Scientist: The target is a CSD domain-containing protein from Microbispora, possibly just one domain of it: MSPAAGVLALPAFNADTQSCPLTQPCAADPGGAEWRSKKEKQLSEGTVKWFNAEKGFGFIAPDDGTADVFVHYSAINANGYRSLDQNQRVSYVTVQGDKGPQAEQVTPL

The starting minibinder is: DDLFEELSRPENITDETQRAAMQRLVNVMIAVERRLPPERAAEFEEEFIDEMIEFYRIMSRAIRSPASRRRRLLRRLRRAYNRMKRLVRRFLQ

Predicted complex (target, then binder):
Amino acid sequence: MSPAAGVLALPAFNADTQSCPLTQPCAADPGGAEWRSKKEKQLSEGTVKWFNAEKGFGFIAPDDGTADVFVHYSAINANGYRSLDQNQRVSYVTVQGDKGPQAEQVTPL
Amino acid sequence: DDLFEELSRPENITDETQRAAMQRLVNVMIAVERRLPPERAAEFEEEFIDEMIEFYRIMSRAIRSPASRRRRLLRRLRRAYNRMKRLVRRFLQ
């Protein structure tokens, strides 16, 4: 099997070369759809335990039962209204702040 | 001050009590800010929210802790509450 003959005939020259350490040849194959967030930070999921939209902050209870995480409205990735409802499911990234763990990149699920 | 008296009983330390306490503290903060000039209100809010975060976390630990450790956590909770009360008095003097 000598695929060399066909490789560089492709006009896609190297744009798709990023990576095909694959189990299958990268014939523009979609498998790359494993695009989803393999490069993300340590994402966690949780439920909003309390949130006050007027002051724009609240707390998320992690699903694994660890310490509750502070969330500020500016960390919410939502279009328009940056607020959360009680018991709203969310995903977030935990960072260590001066006041303990706090959530960033909070996204409603 | 009534809030802490309710929390001094062991059965009053639940997630429901925690949420109620936080909501009440927000209401207090709003009421205080309405009595202050905008510049002072912003200064107060920043400090008050810092204390609210500490209060919340101590209470969360107390909810999860065995009774032997809970006593210490309740003492810390009282101190945090008293700091918030002093903060209110300082700004409303």

All the structures and binding outcomes we discuss are computed, and none is measured. What does V26A/V32T/I53R do to the binder?

Colleague: It comes out ahead in the prediction and becomes the parent. In helix 2, Ala26 keeps valine's contact with target Trp50 but leaves Asn52, while position 32 makes no lasting contact either way. In helix 3, Arg53 gives up isoleucine's packing on target Phe59, retains Phe70 and Lys99, and hydrogen-bonds to the Lys99 backbone.

Elsewhere, binder Gln23 gains a hydrogen bond to target Trp50 and binder Met29 reaches target Phe57, while binder Arg57 and Ser60 lose their hydrogen bonds to the target's Pro101 backbone and Asp68. No single substitution can take the credit.

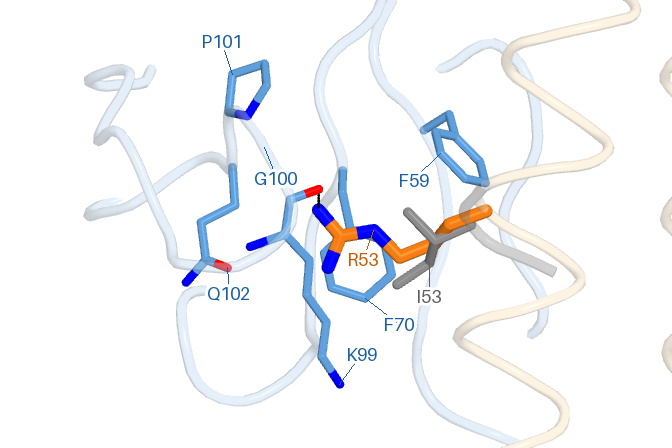
I53R near target Phe59, Phe70 and Lys99, with the old side chain gray, the new one orange and target residues blue. Only one of the repeated predictions is pictured each time, with dashes for its possible hydrogen bonds; a bond that most other predictions lack is treated as absent in the text.

Scientist: What about Q23Y?

Colleague: It is expected to reduce affinity sharply. Gln23 hydrogen-bonds to target Trp50, and with tyrosine there the binder has no reliable placement. The rigid ring probably cannot reproduce the flexible amide's bond.

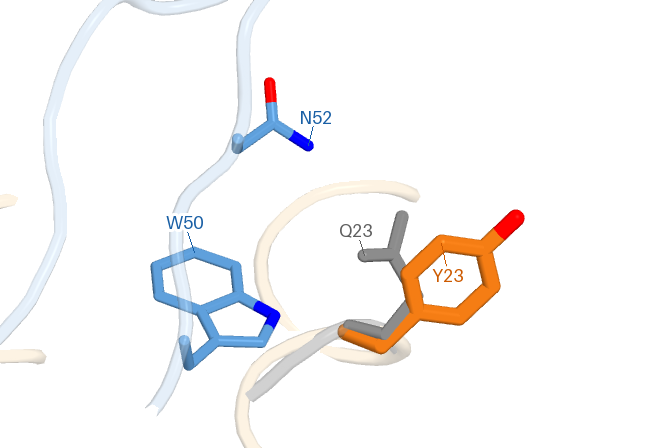
Q23Y laid onto the parent's pose, beside target Trp50 and Asn52.

Scientist: And A26G?

Colleague: That falls far behind in the prediction. Alanine's methyl rests against target Trp50, whereas glycine only grazes target Asn52. Binder Asp15 also stops packing against target Lys49, and Gln18 loses its hydrogen bond to that lysine. Removing the methyl may cost both packing and helix stability.

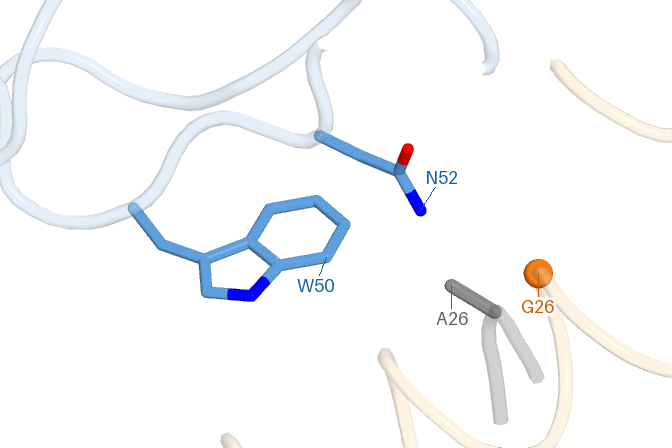
A26G with target Trp50 and Asn52.

Scientist: How does Q18E/Q23W/E45R fare?

Colleague: It underperforms badly in silico, with no dependable binding mode. In the parent, Gln18 and Gln23 hydrogen-bond to target Lys49 and Trp50 respectively, and Glu45 forms a salt bridge with target Lys55. Reversing that charge or adding bulk beside Trp50 could each be costly.

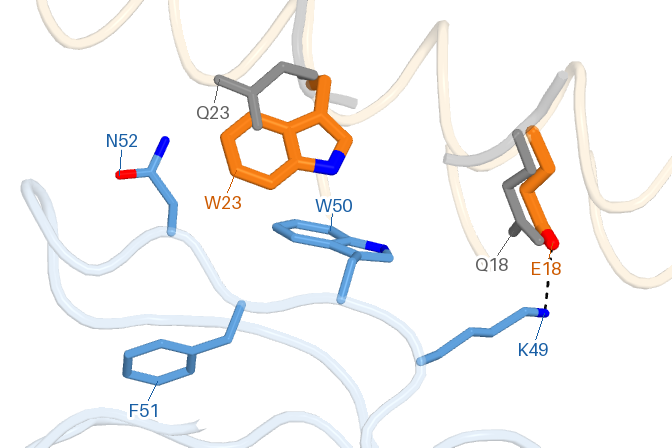
Q18E and Q23W near target Lys49, Trp50 and Asn52.

Scientist: What happens with M22F/I30F/R53L?

Colleague: The combination is computed to be strongly unfavorable, and its placement is uncertain. Met22 normally lies against target Trp50, and Ile30 against the target's loop residues Glu54 and Lys55. Phenylalanines may fit those spaces poorly, and leucine lacks the side-chain donors that arginine can offer the target's Lys99 backbone.

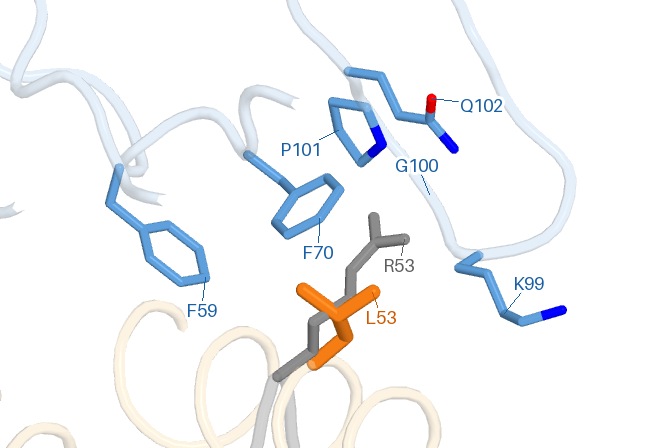
R53L near target Phe59, Phe70 and Lys99.

Scientist: And E45R alone?

Colleague: A large drop in affinity is expected, and no clear pose emerges. Glu45, in helix 3, both packs against target Lys55 and pairs with its charge. Arginine would put two positive groups together, which could also account for the earlier triple mutant containing it.

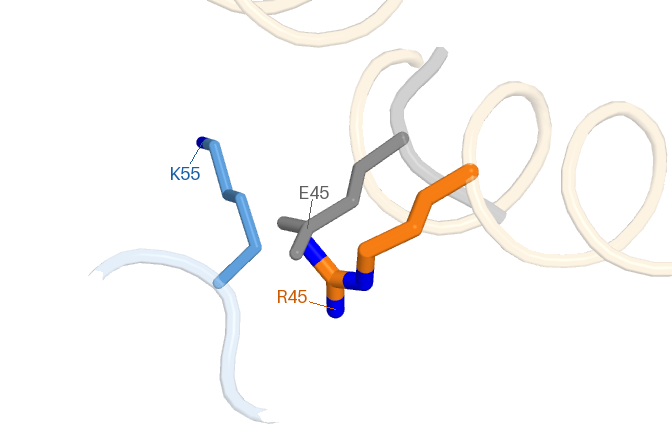
E45R beside target Lys55.

Scientist: What do the predictions say about R19W/D50E/M52K?

Colleague: It comes out far behind, without a trustworthy pose. The parent's Arg19 touches target Lys49, Trp50 and Gln86 and hydrogen-bonds to the Lys49 backbone. Binder Asp50 pairs with target Lys99, and Met52 lies on target Phe57. Glutamate preserves the charge, so I suspect the bulky tryptophan or the lysine at a hydrophobic contact, though neither is isolated.

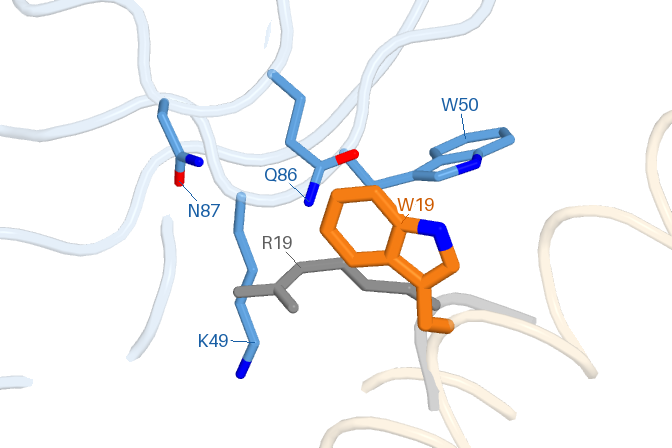
R19W laid onto the parent's pose, near target Lys49, Trp50 and Gln86.

Scientist: Suppose the substitution is E45P?

Colleague: That is computed to be highly unfavorable, and the binder finds no convincing position. Proline cannot make glutamate's salt bridge to target Lys55. It also lacks the backbone NH that a helix uses, so it may distort helix 3.

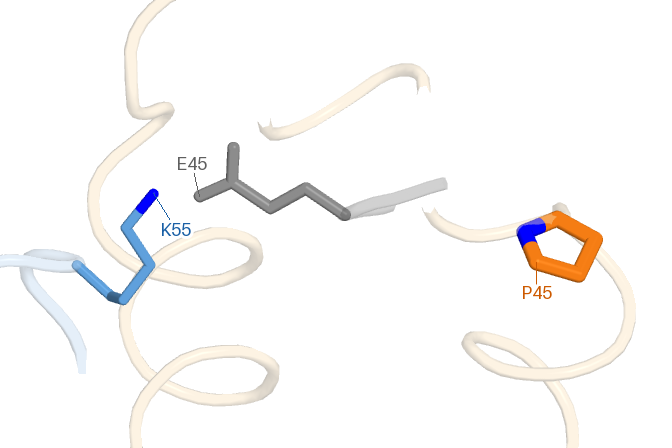
E45P laid onto the parent's pose, beside target Lys55.

Scientist: How about A26L/I49L/Y56H?

Colleague: It underperforms by a wide margin in silico. Leu26 extends beyond target Trp50 to Asn52 and Phe57, while Leu49 keeps target Phe57 but loses Phe70. His56 adds target Trp50 to tyrosine's contacts with Phe59 and Asp68, but drops the hydrogen bond to Asp68.

Binder Ser60 picks up a bond to that aspartate, yet Gln23 loses its bond to target Trp50 and Glu45 no longer packs on target Lys55. Touching more residues apparently need not mean fitting better.

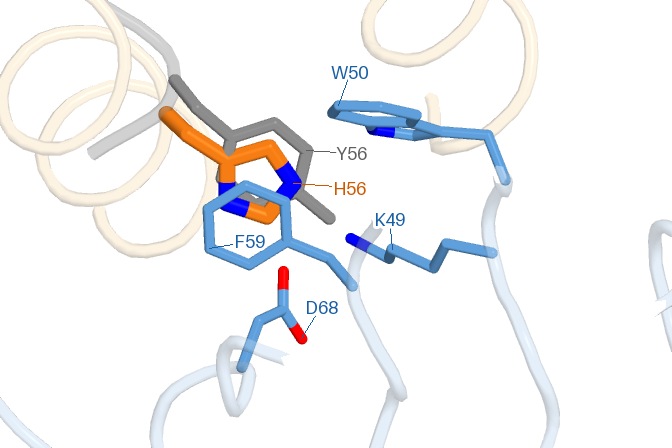
Y56H among target Lys49, Trp50, Phe59 and Asp68.

Scientist: What does Y56R give?

Colleague: Expected affinity falls steeply, and the docking becomes unreliable. Tyr56 rests on target Phe59 and hydrogen-bonds to target Asp68. Arginine could in principle pair with the aspartate, but it probably cannot replace the ring's packing.

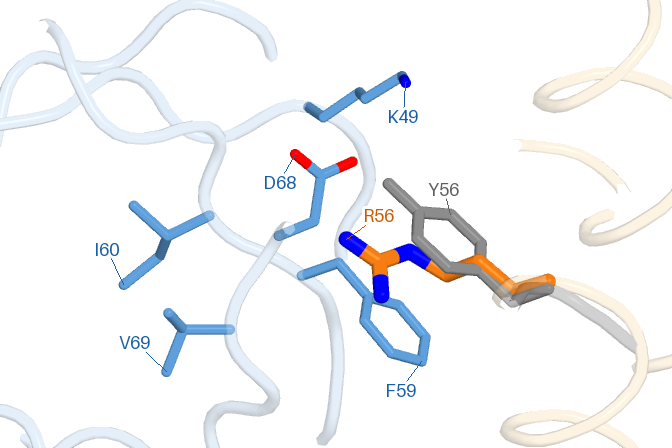
Y56R laid onto the parent's pose, near target Lys49, Phe59 and Asp68.

Scientist: And I30V/E45S/D50G?

Colleague: This mutant comes out behind in the prediction. Val30 preserves the contacts with target Glu54 and Lys55, but Ser45 and Gly50 only brush target Lys55 and Lys99, respectively. The lost salt bridges are the likely cost, despite a new hydrogen bond from binder Arg53 to the target's Gly100 backbone.

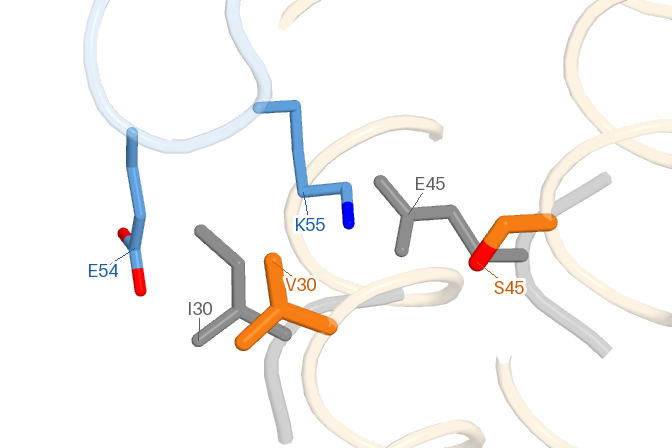
I30V and E45S with target Glu54 and Lys55.

Scientist: Where does R19P/M22D/M52V land?

Colleague: Far behind the parent in the prediction, with no settled pose. Arg19 and Met22 ordinarily cover target Trp50, and Met52 meets target Phe57. Proline may disrupt helix 2, aspartate brings a charge to an aromatic surface, and valine may be too short.

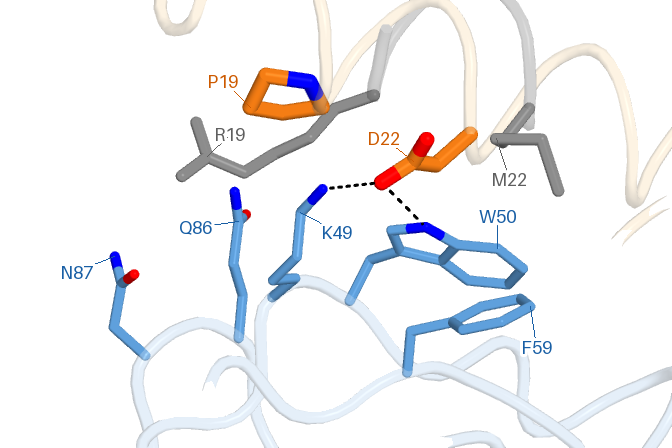
R19P and M22D near target Lys49, Trp50, Phe59 and Gln86.

Scientist: What about A26L/E33A/R53Y?

Colleague: It is expected to reduce affinity greatly, and no firm placement results. Alanine removes Glu33's salt bridge to target Lys55, and tyrosine replaces the arginine that bonds to the target's Lys99 backbone. Leucine may crowd target Trp50, but it has appeared only alongside other substitutions.

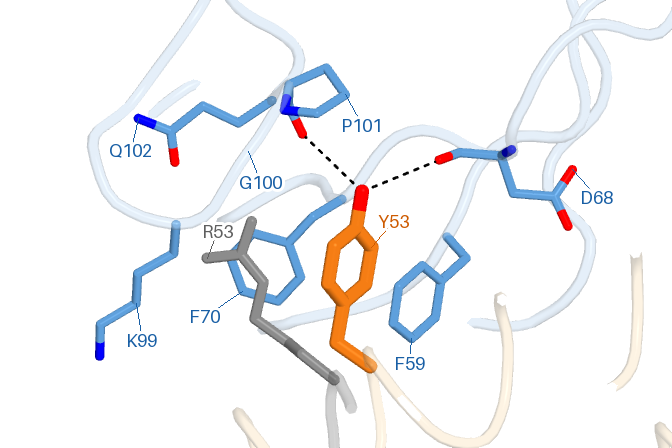
R53Y near target Phe59, Asp68, Phe70 and Lys99.

Scientist: How does Q23G/I49L/D50N compare?

Colleague: In silico it underperforms severely and lacks a credible pose. Glycine removes the amide that bonds to target Trp50, and asparagine neutralizes the partner of target Lys99. Leucine changes the branching of binder Ile49, which sits against target Phe57 and Phe70. Any of these could contribute.

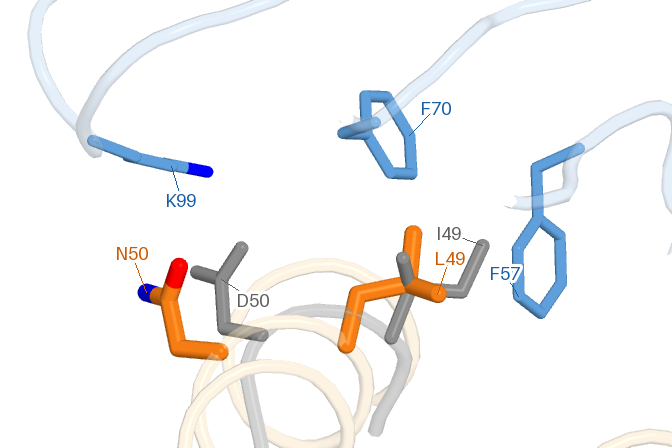
I49L and D50N with target Phe57, Phe70 and Lys99.

Scientist: And Q23L by itself?

Colleague: It is computed to be very unfavorable, again with an uncertain pose. Leucine is close to glutamine in size but cannot hydrogen-bond to target Trp50 through its side chain. Taken with the tyrosine result, this suggests that the polar amide matters, beyond simply filling space.

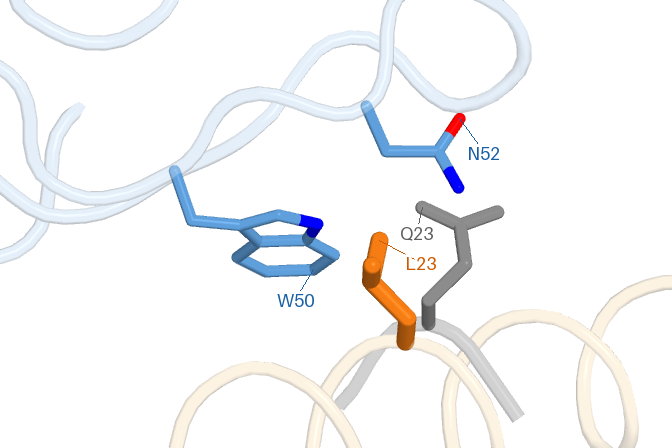
Q23L beside target Trp50 and Asn52.

Scientist: What does D2P do?

Colleague: It outperforms the parent in silico and takes its place. Neither aspartate nor proline at this position in helix 1 makes lasting contact with the target, so the contacts do not explain the gain. Proline is often well tolerated at the start of a helix, and any effect here is probably indirect.

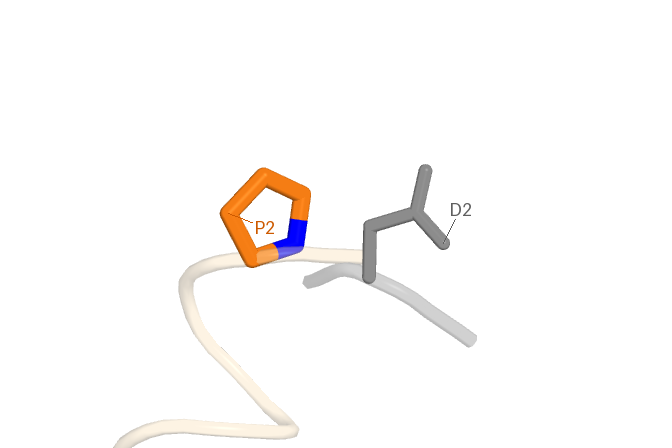
D2P, with no target residue near enough to be drawn.

Scientist: What follows from R19M/M22D/M52L on that parent?

Colleague: A large loss of affinity is expected, with no well-defined pose. Here Arg19 lies against target Lys49, Trp50 and Gln86, Met22 against target Trp50 and Phe59, and Met52 against target Phe57. Burying aspartate against aromatic rings is a plausible cost shared with the earlier M22D mutant, although both carry other changes.

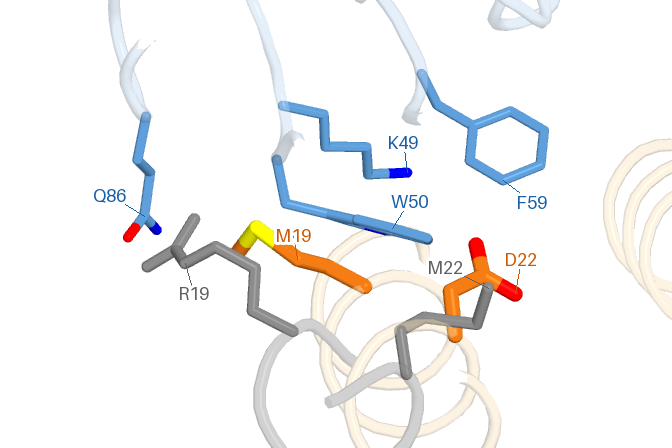
R19M and M22D near target Lys49, Trp50, Phe59 and Gln86.

Scientist: And E45S/Y56F/S60T?

Colleague: It is computed to be unfavorable. Ser45 loses the salt bridge and hardly reaches target Lys55, though binder Glu33 now packs there. Phe56 keeps target Phe59 and Asp68 and adds Lys49, but has no hydroxyl to bond with Asp68. Thr60 makes such a bond where serine scarcely made contact, while binder Asp15 loses its packing on target Lys49. The gains apparently do not offset the losses.

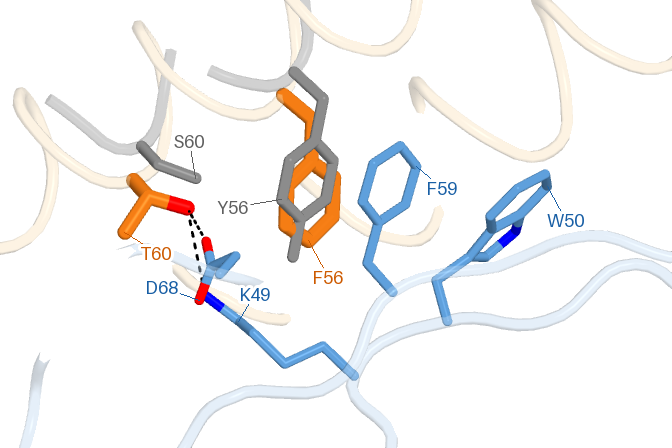
Y56F and S60T near target Lys49, Phe59 and Asp68.

Scientist: How does Q18P/Q23E/Y56Q turn out?

Colleague: It comes out far behind in the prediction. Glu23 still hydrogen-bonds to target Trp50, and Gln56 still touches target Phe59 and bonds to Asp68, though it no longer packs on that aspartate. Pro18 loses the bond to target Lys49, and binder Asp15 and Arg19 also lose their packing on that lysine, along with Asp15's salt bridge.

Binder Arg19 and Ser60 gain hydrogen bonds to target Gln86 and Asp68, respectively. Proline may be unsettling this end of helix 2, but losing the tyrosine ring could matter too.

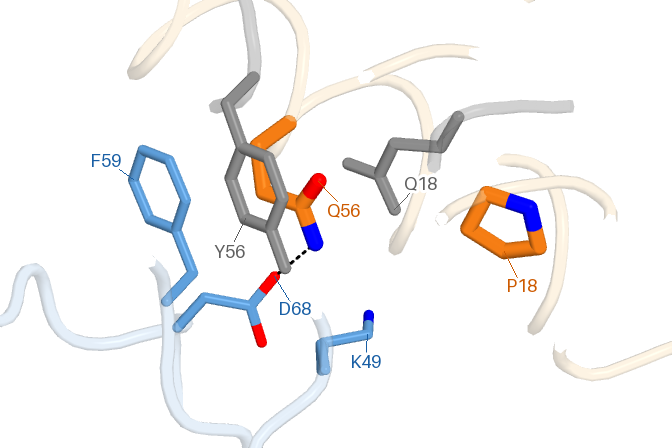
Q18P and Y56Q with target Lys49, Phe59 and Asp68.

Scientist: Which design is best overall?

Colleague: The one carrying D2P/V26A/V32T/I53R, which comes out far ahead of the starting design in the prediction and has a confidently modelled interface. Its sequence is: DPLFEELSRPENITDETQRAAMQRLANVMIATERRLPPERAAEFEEEFIDEMREFYRIMSRAIRSPASRRRRLLRRLRRAYNRMKRLVRRFLQ

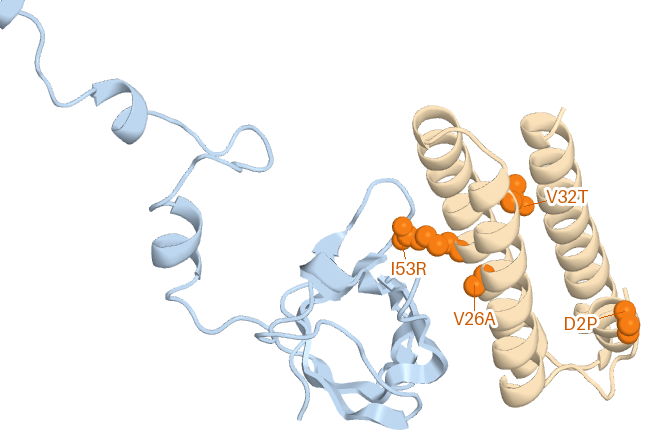
The final complex, with the target pale blue, the binder pale orange and side chains that differ from the start as orange spheres.

Scientist: So what does this target want from a binder?

Colleague: The predictions favor close coverage of its aromatic strand residues, Trp50, Phe57, Phe59 and Phe70, by binder helices 2 and 3. Around Trp50, the binder uses the long side chains of Arg19 and Met22, a small Ala26 and a hydrogen-bonding Gln23. Hydrophobic Met29, Ile49 and Met52 cover target Phe57. Binder Arg53 lies along target Phe59, Phe70 and Lys99, and Tyr56 offers a ring to Phe59 and a hydroxyl to Asp68.

Around that patch, they favor complementary charges. Binder Asp15 pairs with target Lys49, helped by a hydrogen bond from Gln18. Binder Glu33 and Glu45 pair with target Lys55, binder Asp50 with target Lys99, and binder Arg34 with target Glu54, where Ile30 also packs.

Single substitutions argue against tyrosine or leucine at binder position 23, glycine at 26, arginine or proline at 45, and arginine at 56. Combined mutants suggest, less firmly, avoiding charges at 22 and 52, loss of the acidic partners for the target's lysines, and proline within the interface helices.